Interviewer: The target is a fibronectin type-III domain-containing protein from Saprolegniaceae: MAVAPPRCVGRTEVSIDMEIDEFSNEVSYVFQYKQPHEKWDDAVAVVAPQPRAILDDLNPTCTYHIRVQATTKATGAVAYSEAVAVDTEVPGCTPSPTCTIL

The starting binder is a nanobody, numbered sequentially along its chain: DVQLVESGGGSVQAGGSLRLSCAASGKPLSSVATGWFRQAPGKEREGVAAGLFRYGLIYYADSVKGRFTVSLDNAENTVYLQMNSLKPEDTALYYCAASNSPYTFSFRPKNYDYWGQGTQVTVSS

Computed backbone of the complex, before any changes:
């Protein structure tokens, strides 16, 4: 099973709004996200019962790597999308060490 | 609000088994994210297993895959950690944790709102 990378449809300083293309009710979807230096084993998982989900409680001015784990309900087969990189927004002030998180 | 009480810890020889229990009050564990964490002396608290029973999703740390199993008894509102093939490096204080989020789970302690007091597991060689 091939899984298209998820698509960023919005973002704020502390959230990223993601969408799953070609969503199927025969598949269970979980977003996984992490910062670049973190391992996928430590990624945060967010269940997506609908095509769109908000990844919230994020750090501003940070890059997040986001992928989708898809599980076919009938067979239990698991596939992962390619990851996408999405930055949260800057707080609207001049960047400084206290405003930059890696 | 939510109270979590762990039990079932103890001492066992390497290769042995233990079953930990986490009894919850206040909210059904089937409606929240649940996790098992452990902390050895001088180390950071680390995730062992976490997931959402409502969606049938449980993730395990690589170090325990195939040896540890999580299950839920809805009638008793109790989650279990079955630990088989125990090793000395499994020695730690084990915590049960729960979150208010119905969709989000992780191995990150900061994502959990409620914690038990812990139960000690000691594995001797």
């Amino acid at each position: 099973m091939a899984v298209a990378p998820p698509r960023c449809v919005g973002r704020t300083e502390v959230s990223i709004d993601m969408e799953i293309d070609e969503f199927s009710n025969e598949v269970s979807y979980v977003f996984q996200y992490k910062q670049p230096h973190e391992k996928w084993d430590d990624a945060v998982a967010v269940v997506a019962p609908q095509p769109r989900a908000i990844l919230d409680d994020l750090n501003p001015t940070c890059t997040y790597h986001i992928r989708v784990q898809a599980t076919t309900k009938a067979t239990g087969a698991v596939a992962y999308s390619e990851a996408v990189a999405v930055d949260t927004e800057v707080p609207g002030c001049t960047p400084s060490p206290t405003c930059t998180i890696l | 609000d939510v109270q979590l009480v762990e039990s079932g810890g103890g001492s066992v020889q390497a290769g042995g088994s233990l079953r930990l229990s986490c009894a919850a009050s206040g909210k059904p564990l089937s409606s929240v994210a649940t996790g098992w964490f452990r902390q050895a002396p001088g180390k950071e608290r680390e995730g062992v297993a976490a997931g959402l029973f409502r969606y049938g999703l449980i993730y395990y740390a690589d170090s325990v895959k195939g040896r540890f199993t999580v299950s839920l008894d809805n009638a008793e509102n109790t989650v279990y950690l079955q630990m088989n093939s125990l090793k000395p490096e499994d020695t730690a204080l084990y915590y049960c944790a729960a979150s208010n989020s119905p969709y989000t789970f992780s191995f990150r302690p900061k994502n959990y709102d409620y914690w038990g007091q812990g139960t000690q597991v000691t594995v001797s060689s």

Designer: All structures and binding effects here are predicted by computation, not measured in a laboratory.

Interviewer: The first variant is Arg108→Asp, in the binder's CDR3. The arginine forms a salt bridge with target Glu38, hydrogen-bonds to the backbone of Asp42 and rests against Val44. What happens?

Designer: It is predicted to be strongly deleterious. No reliable binding pose emerges, probably because a negative charge now faces an acidic target loop. The starting design remains the parent.

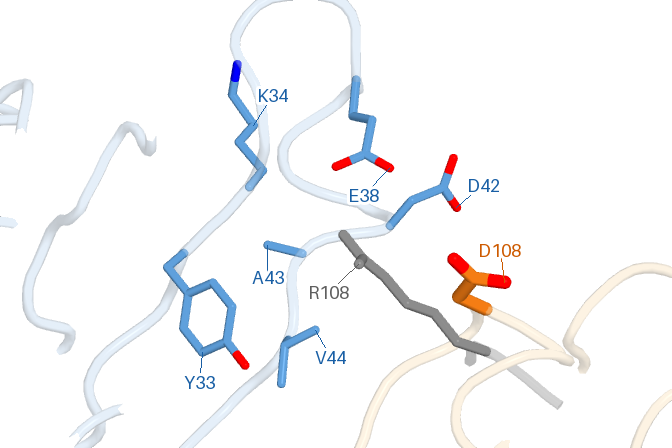
Arg108→Asp near target Glu38, Asp42 and Val44, with the old side chain gray, the new one orange and target residues blue. The close-ups each come from a single predicted structure, whose polar contacts are dashed; only those that persist from model to model count as bonds in the text.

Interviewer: What about Tyr103→Val + Arg108→Lys? Tyr103, also in CDR3, lies against target Pro49 and makes a backbone-to-backbone hydrogen bond with Val47.

Designer: The pair is expected to help, and it becomes the parent. Val103 keeps the backbone bond and packs against Val47 instead of Pro49. Lys108 retains Glu38 and Val44 but loses the Asp42 bond. Valine favors extended backbones, which may suit pairing with a target strand, though neither substitution can be credited separately.

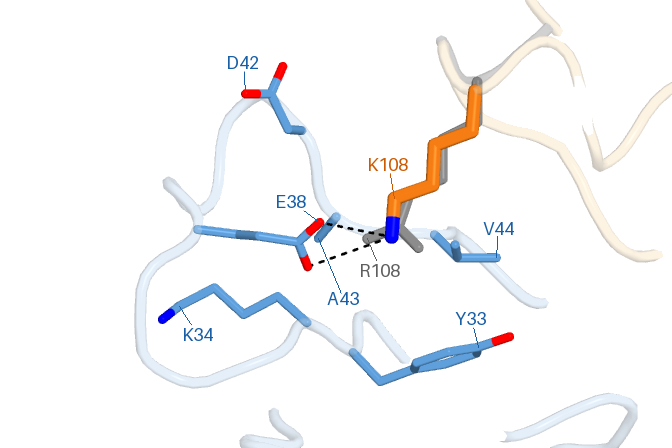
Arg108→Lys beside target Glu38, Asp42 and Val44.

Interviewer: In CDR2, Leu57 only grazes target Val30 and Val47. How does Leu57→Ile fare?

Designer: It is predicted to be highly beneficial and is carried forward. Ile57 settles against both valines, while binder Tyr55 gains packing with target Pro49, and Tyr59 with Gln69. Isoleucine branches closer to the backbone, which plausibly fits this hydrophobic patch better.

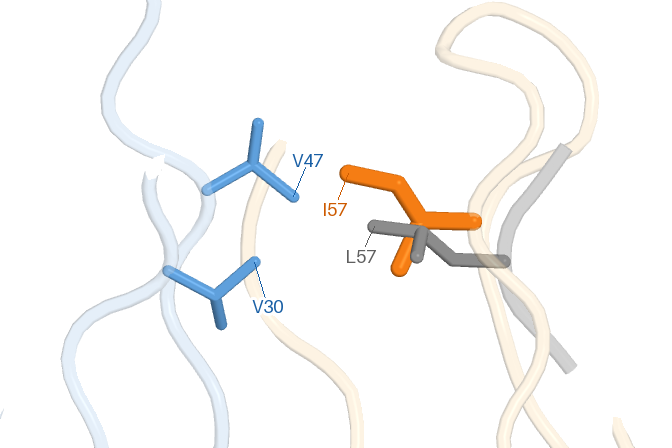
Leu57→Ile with target Val30 and Val47.

Interviewer: Next is Phe105→Leu + Ser106→Arg, in CDR3. Phe105 packs against target Ala45 and pairs with its backbone, and Ser106 touches Val44.

Designer: This is expected to hurt badly, so the parent stays. The complex has no dependable pose to inspect. Losing the ring or crowding a long arginine against the strand could each be responsible.

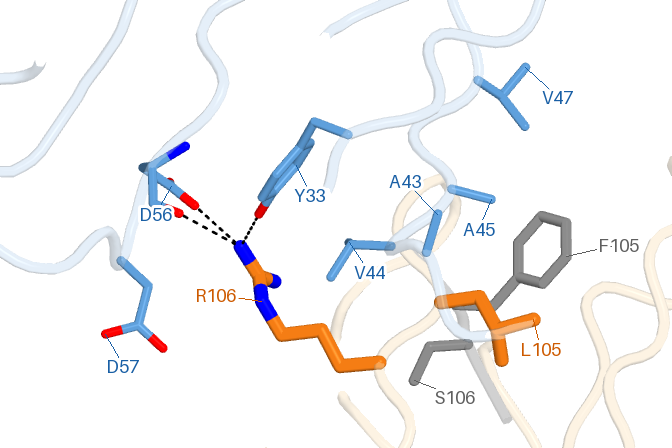
Phe105→Leu + Ser106→Arg near target Val44, Ala45 and Val47.

Interviewer: And Leu52→Ile + Lys108→Arg? Leu52, in CDR2, sits against target Val47, while Lys108 contacts Glu38 and Val44.

Designer: Together they are predicted to be beneficial, giving a new parent. Ile52 only brushes Val47, but Arg108 keeps the lysine's partners, regains the Asp42 backbone bond and packs against that residue too. Binder Val103 now lies against Val46 as well as Val47, and Phe105 reaches Val47. Arginine's broader hydrogen-bonding group may suit the loop, but the gain belongs to the pair.

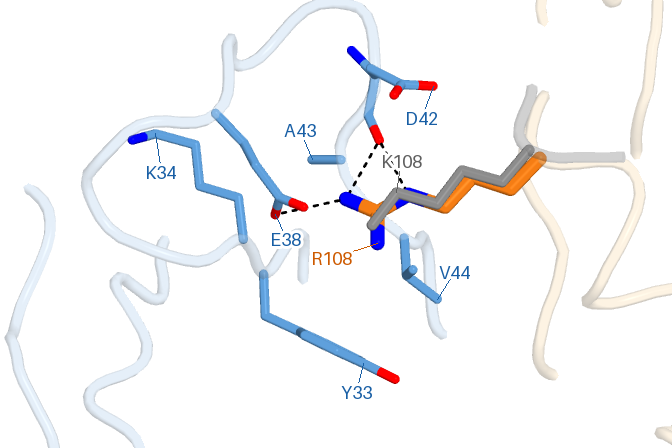
Lys108→Arg beside target Glu38, Asp42 and Val44.

Interviewer: Arg54, in CDR2, has no persistent contact with the target. What does Arg54→Lys do?

Designer: The swap is predicted to be neutral and is not kept. Lysine finds no steady partner either, so the interface presumably feels little difference.

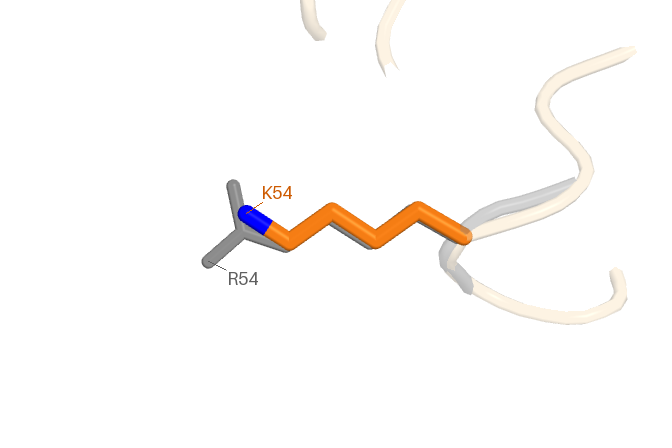
Arg54→Lys, with no target residue near enough to be drawn.

Interviewer: Consider Phe105→Trp. In this parent, the phenylalanine touches target Ala45 and Val47 and has its backbone bond to Ala45.

Designer: Tryptophan is expected to hurt severely, and the parent is unchanged. No convincing pose is found. The larger ring system may not fit where the binder's backbone must approach the target strand closely.

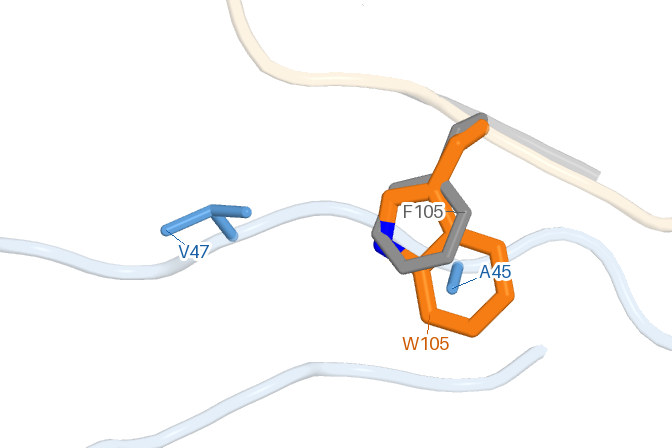
Phe105→Trp with target Ala45 and Val47.

Interviewer: Its neighbor Thr104 rests on target Val46. What comes of Thr104→Lys?

Designer: The prediction is neutral, so threonine stays. Lys104 lies along Val44 and Val46 and forms salt bridges with target Asp56 and Asp57. Those may be offset by the cost of desolvating the charges and restraining a flexible side chain.

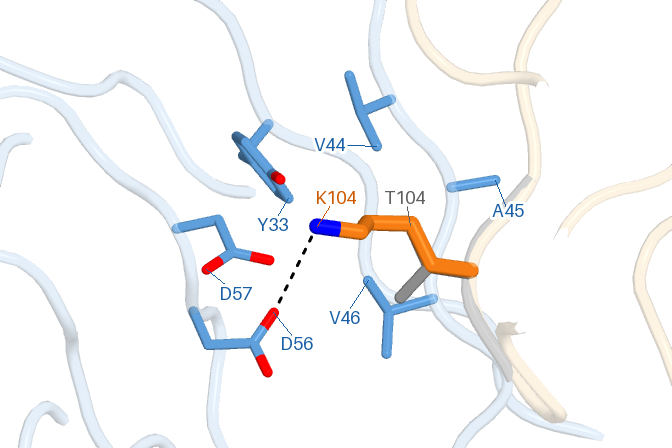
Thr104→Lys near target Val44, Val46, Asp56 and Asp57.

Interviewer: How about Phe105→Tyr + Ser106→Thr, at the residues facing target Ala45 and Val47, and Val44, respectively?

Designer: That variant is predicted to be strongly deleterious and is dropped. It yields no trustworthy pose. The additions are only a hydroxyl and a methyl group, which suggests little spare room, though either could be the cause.

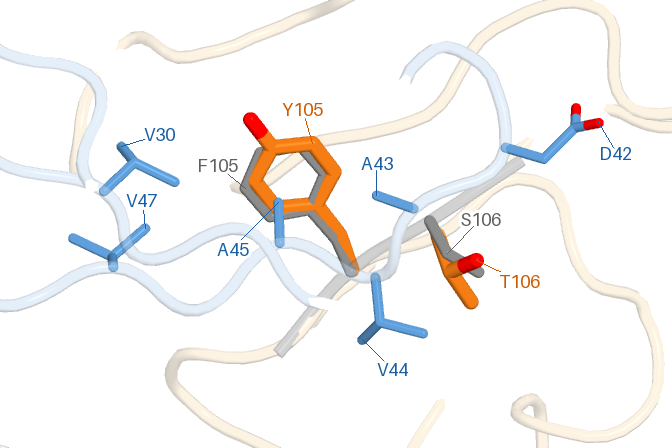
Phe105→Tyr + Ser106→Thr near target Val44, Ala45 and Val47.

Interviewer: Then Phe105→His replaces the ring lying over target Ala45 and Val47 with an imidazole. What is the outcome?

Designer: It is expected to hurt greatly, and phenylalanine stays. Again the binding pose is uncertain. Histidine is smaller and more polar, so it probably covers these nonpolar side chains poorly. Together with tryptophan, it suggests that aromatic character alone is not enough.

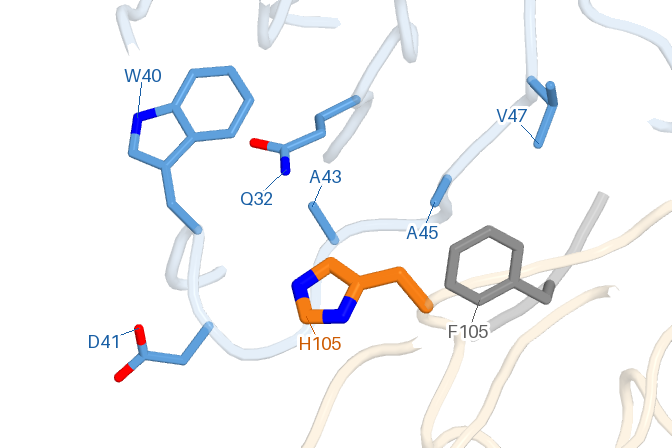
Phe105→His, laid onto the parent's pose, near target Gln32, Ala45 and Val47.

Interviewer: Take Ile57→Leu + Arg108→Lys. Ile57 covers target Val30 and Val47, and Arg108 engages Glu38, Asp42 and Val44.

Designer: The combination is predicted to be deleterious and is set aside. Leu57 still meets both valines, and Lys108 keeps Glu38 and Val44 but lets go of Asp42. That loss might matter, but this variant cannot separate it from the change at position 57.

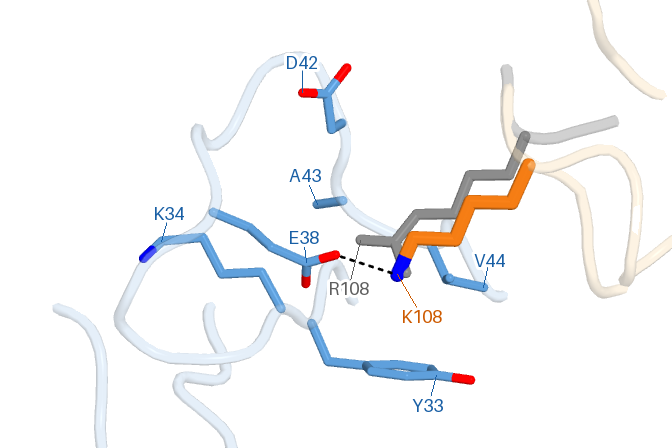
Arg108→Lys beside target Glu38, Asp42 and Val44.

Interviewer: What about Ile57→Leu alone, at that same patch of target Val30 and Val47?

Designer: By itself it is expected to hurt, so isoleucine is retained. Leucine touches the same valines, but binder Tyr55 loses its packing with Pro49, and Arg108 its packing with Asp42. The shape at position 57 seems to influence how the rest of the binder seats. It also means the lysine need not explain the previous decline.

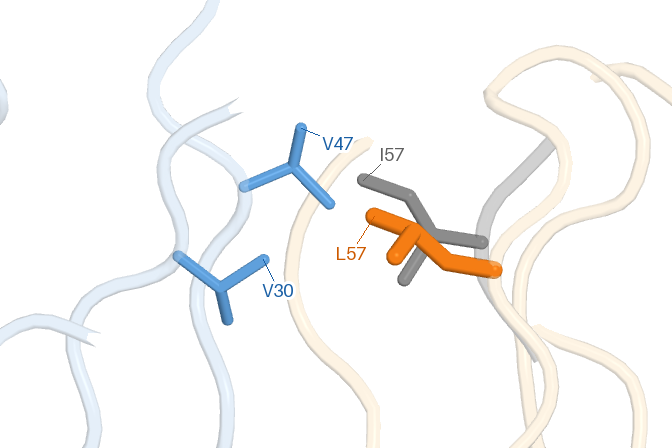
Ile57→Leu with target Val30 and Val47.

Interviewer: Now Thr104→Glu + Phe105→Leu. The threonine contacts target Val46, and the phenylalanine Ala45 and Val47.

Designer: This pair is predicted to be highly deleterious and is not adopted. Glu104 touches Val44 instead and sits near the like charge of target Asp56. Leu105 keeps the backbone bond but loses the side-chain packing. Binder Ile57 also slips off Val47, Tyr59 stops packing against Gln69, and Arg108 loses its Asp42 hydrogen bond. Repulsion and poorer packing may both contribute.

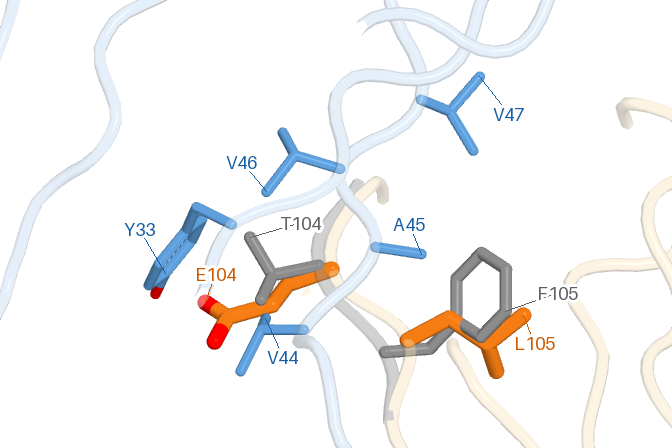
Thr104→Glu + Phe105→Leu along target Val44, Ala45, Val46 and Val47.

Interviewer: Further along CDR3, Asn111 makes only glancing contact with target Val44. Does Asn111→Glu change anything?

Designer: It is predicted to be neutral, and the parent stands. Glutamate is just as loosely associated with Val44, so the position is probably peripheral enough to tolerate a charge.

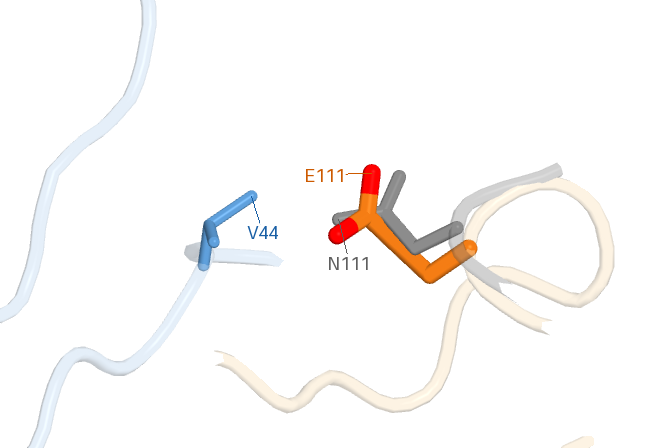
Asn111→Glu near target Val44.

Interviewer: And Thr104→Lys + Asn111→Asp, where the threonine lies on target Val46 and the asparagine skims Val44?

Designer: Overall this is expected to make little difference, so neither is kept. Lys104 again reaches Val44, Val46, Asp56 and Asp57, while Asp111 hardly meets Val44. Meanwhile, binder Arg108 loses its Glu38 salt bridge and its hold on Asp42. Gains and losses may cancel, though the contacts do not establish that.

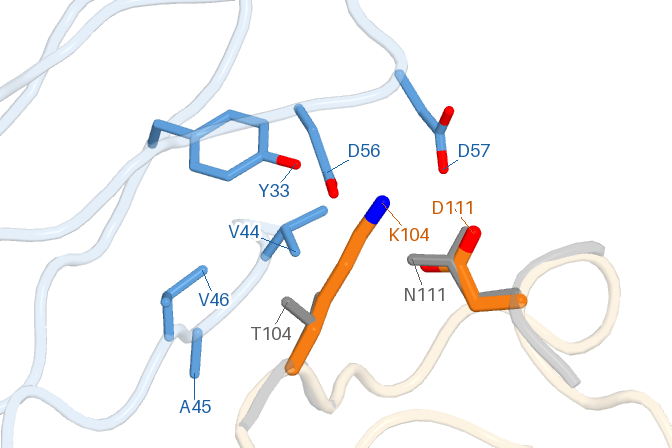
Thr104→Lys + Asn111→Asp near target Val44, Val46, Asp56 and Asp57.

Interviewer: In CDR2, there is Ile52→Phe + Tyr59→Phe. Ile52 lightly touches target Val47. Tyr59 hydrogen-bonds to Gln32 and Gln69 and packs against Ala45 and Gln69.

Designer: These are expected to hurt considerably and are discarded. Phe59 lies against Val30, Gln32 and Gln69 but has no hydroxyl for hydrogen bonding. Phe52 still only grazes Val47, and binder Val103 loses its packing there. The missing hydroxyl is a plausible cause, but added bulk at position 52 could also be responsible.

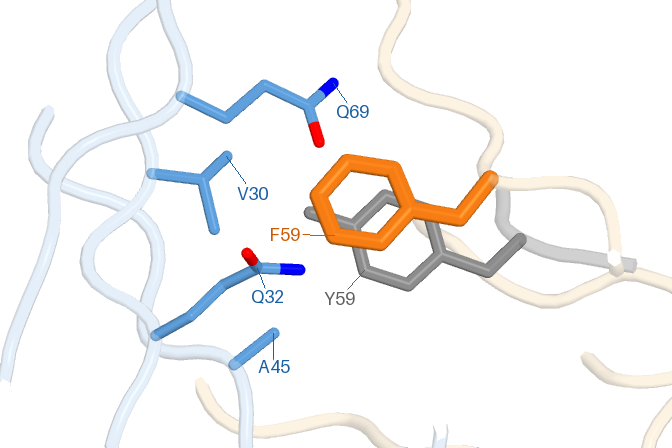
Tyr59→Phe among target Val30, Gln32, Ala45 and Gln69.

Interviewer: What of Phe105→Leu + Asn111→Ile? The ring sits on target Ala45 and Val47, and the asparagine at the edge of Val44.

Designer: The variant is predicted to be strongly deleterious, leaving the parent in place. Leu105 preserves only the backbone bond to Ala45, Ile111 has no lasting target contact, and Arg108 stops packing against Asp42. Every variant containing Leu105 fares badly, which points toward the lost ring, although leucine never appears as the sole substitution.

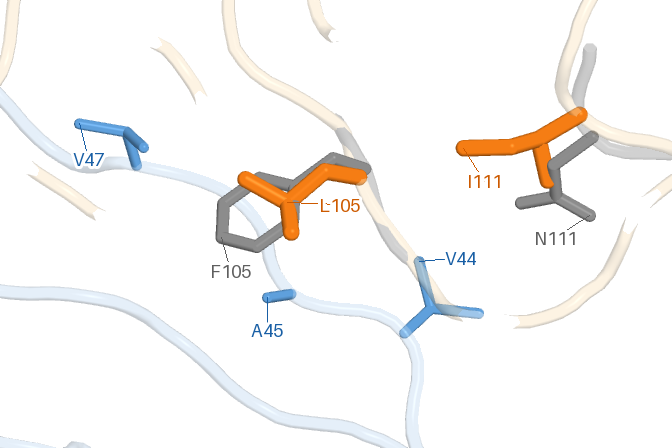
Phe105→Leu + Asn111→Ile near target Val44, Ala45 and Val47.

Interviewer: Which design is best overall?

Designer: The one carrying Leu52→Ile + Leu57→Ile + Tyr103→Val, with arginine restored at position 108. It is predicted to be far better than the start, with a confidently modelled interface. Its sequence is: DVQLVESGGGSVQAGGSLRLSCAASGKPLSSVATGWFRQAPGKEREGVAAGIFRYGIIYYADSVKGRFTVSLDNAENTVYLQMNSLKPEDTALYYCAASNSPVTFSFRPKNYDYWGQGTQVTVSS

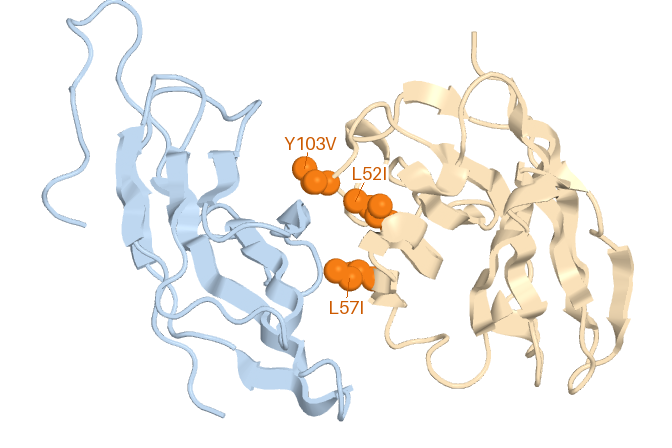
The final complex, with the target pale blue, the binder pale orange and side chains that differ from the start as orange spheres.

Interviewer: So what does this target want from a binder?

Designer: The predictions favor a CDR3 that pairs with the target strand from Val44 to Val47, through backbone bonds from binder positions 103 and 105. They favor phenylalanine at 105, over Ala45 and Val47. Valine at 103 and serine at 106 fit this arrangement, though neither is assessed alone. In CDR2, they favor isoleucine over leucine at 57, against target Val30 and Val47, with Tyr55 covering Val47 and Pro49 and Tyr59 hydrogen-bonding to Gln32 and Gln69. Position 108 suits a positive charge facing target Glu38, and arginine also reaches Asp42.

The predictions argue against aspartate at 108 and larger or more polar rings at 105. More tentatively, they disfavor leucine at 105, enlarging Ser106, glutamate at 104, and phenylalanine at 52 and 59 together. The substitutions tried alone at 54, 104 and 111 bring no predicted gain, even where they add salt bridges. Close hydrophobic fit around the paired strand appears to matter more than extra charges at its edges.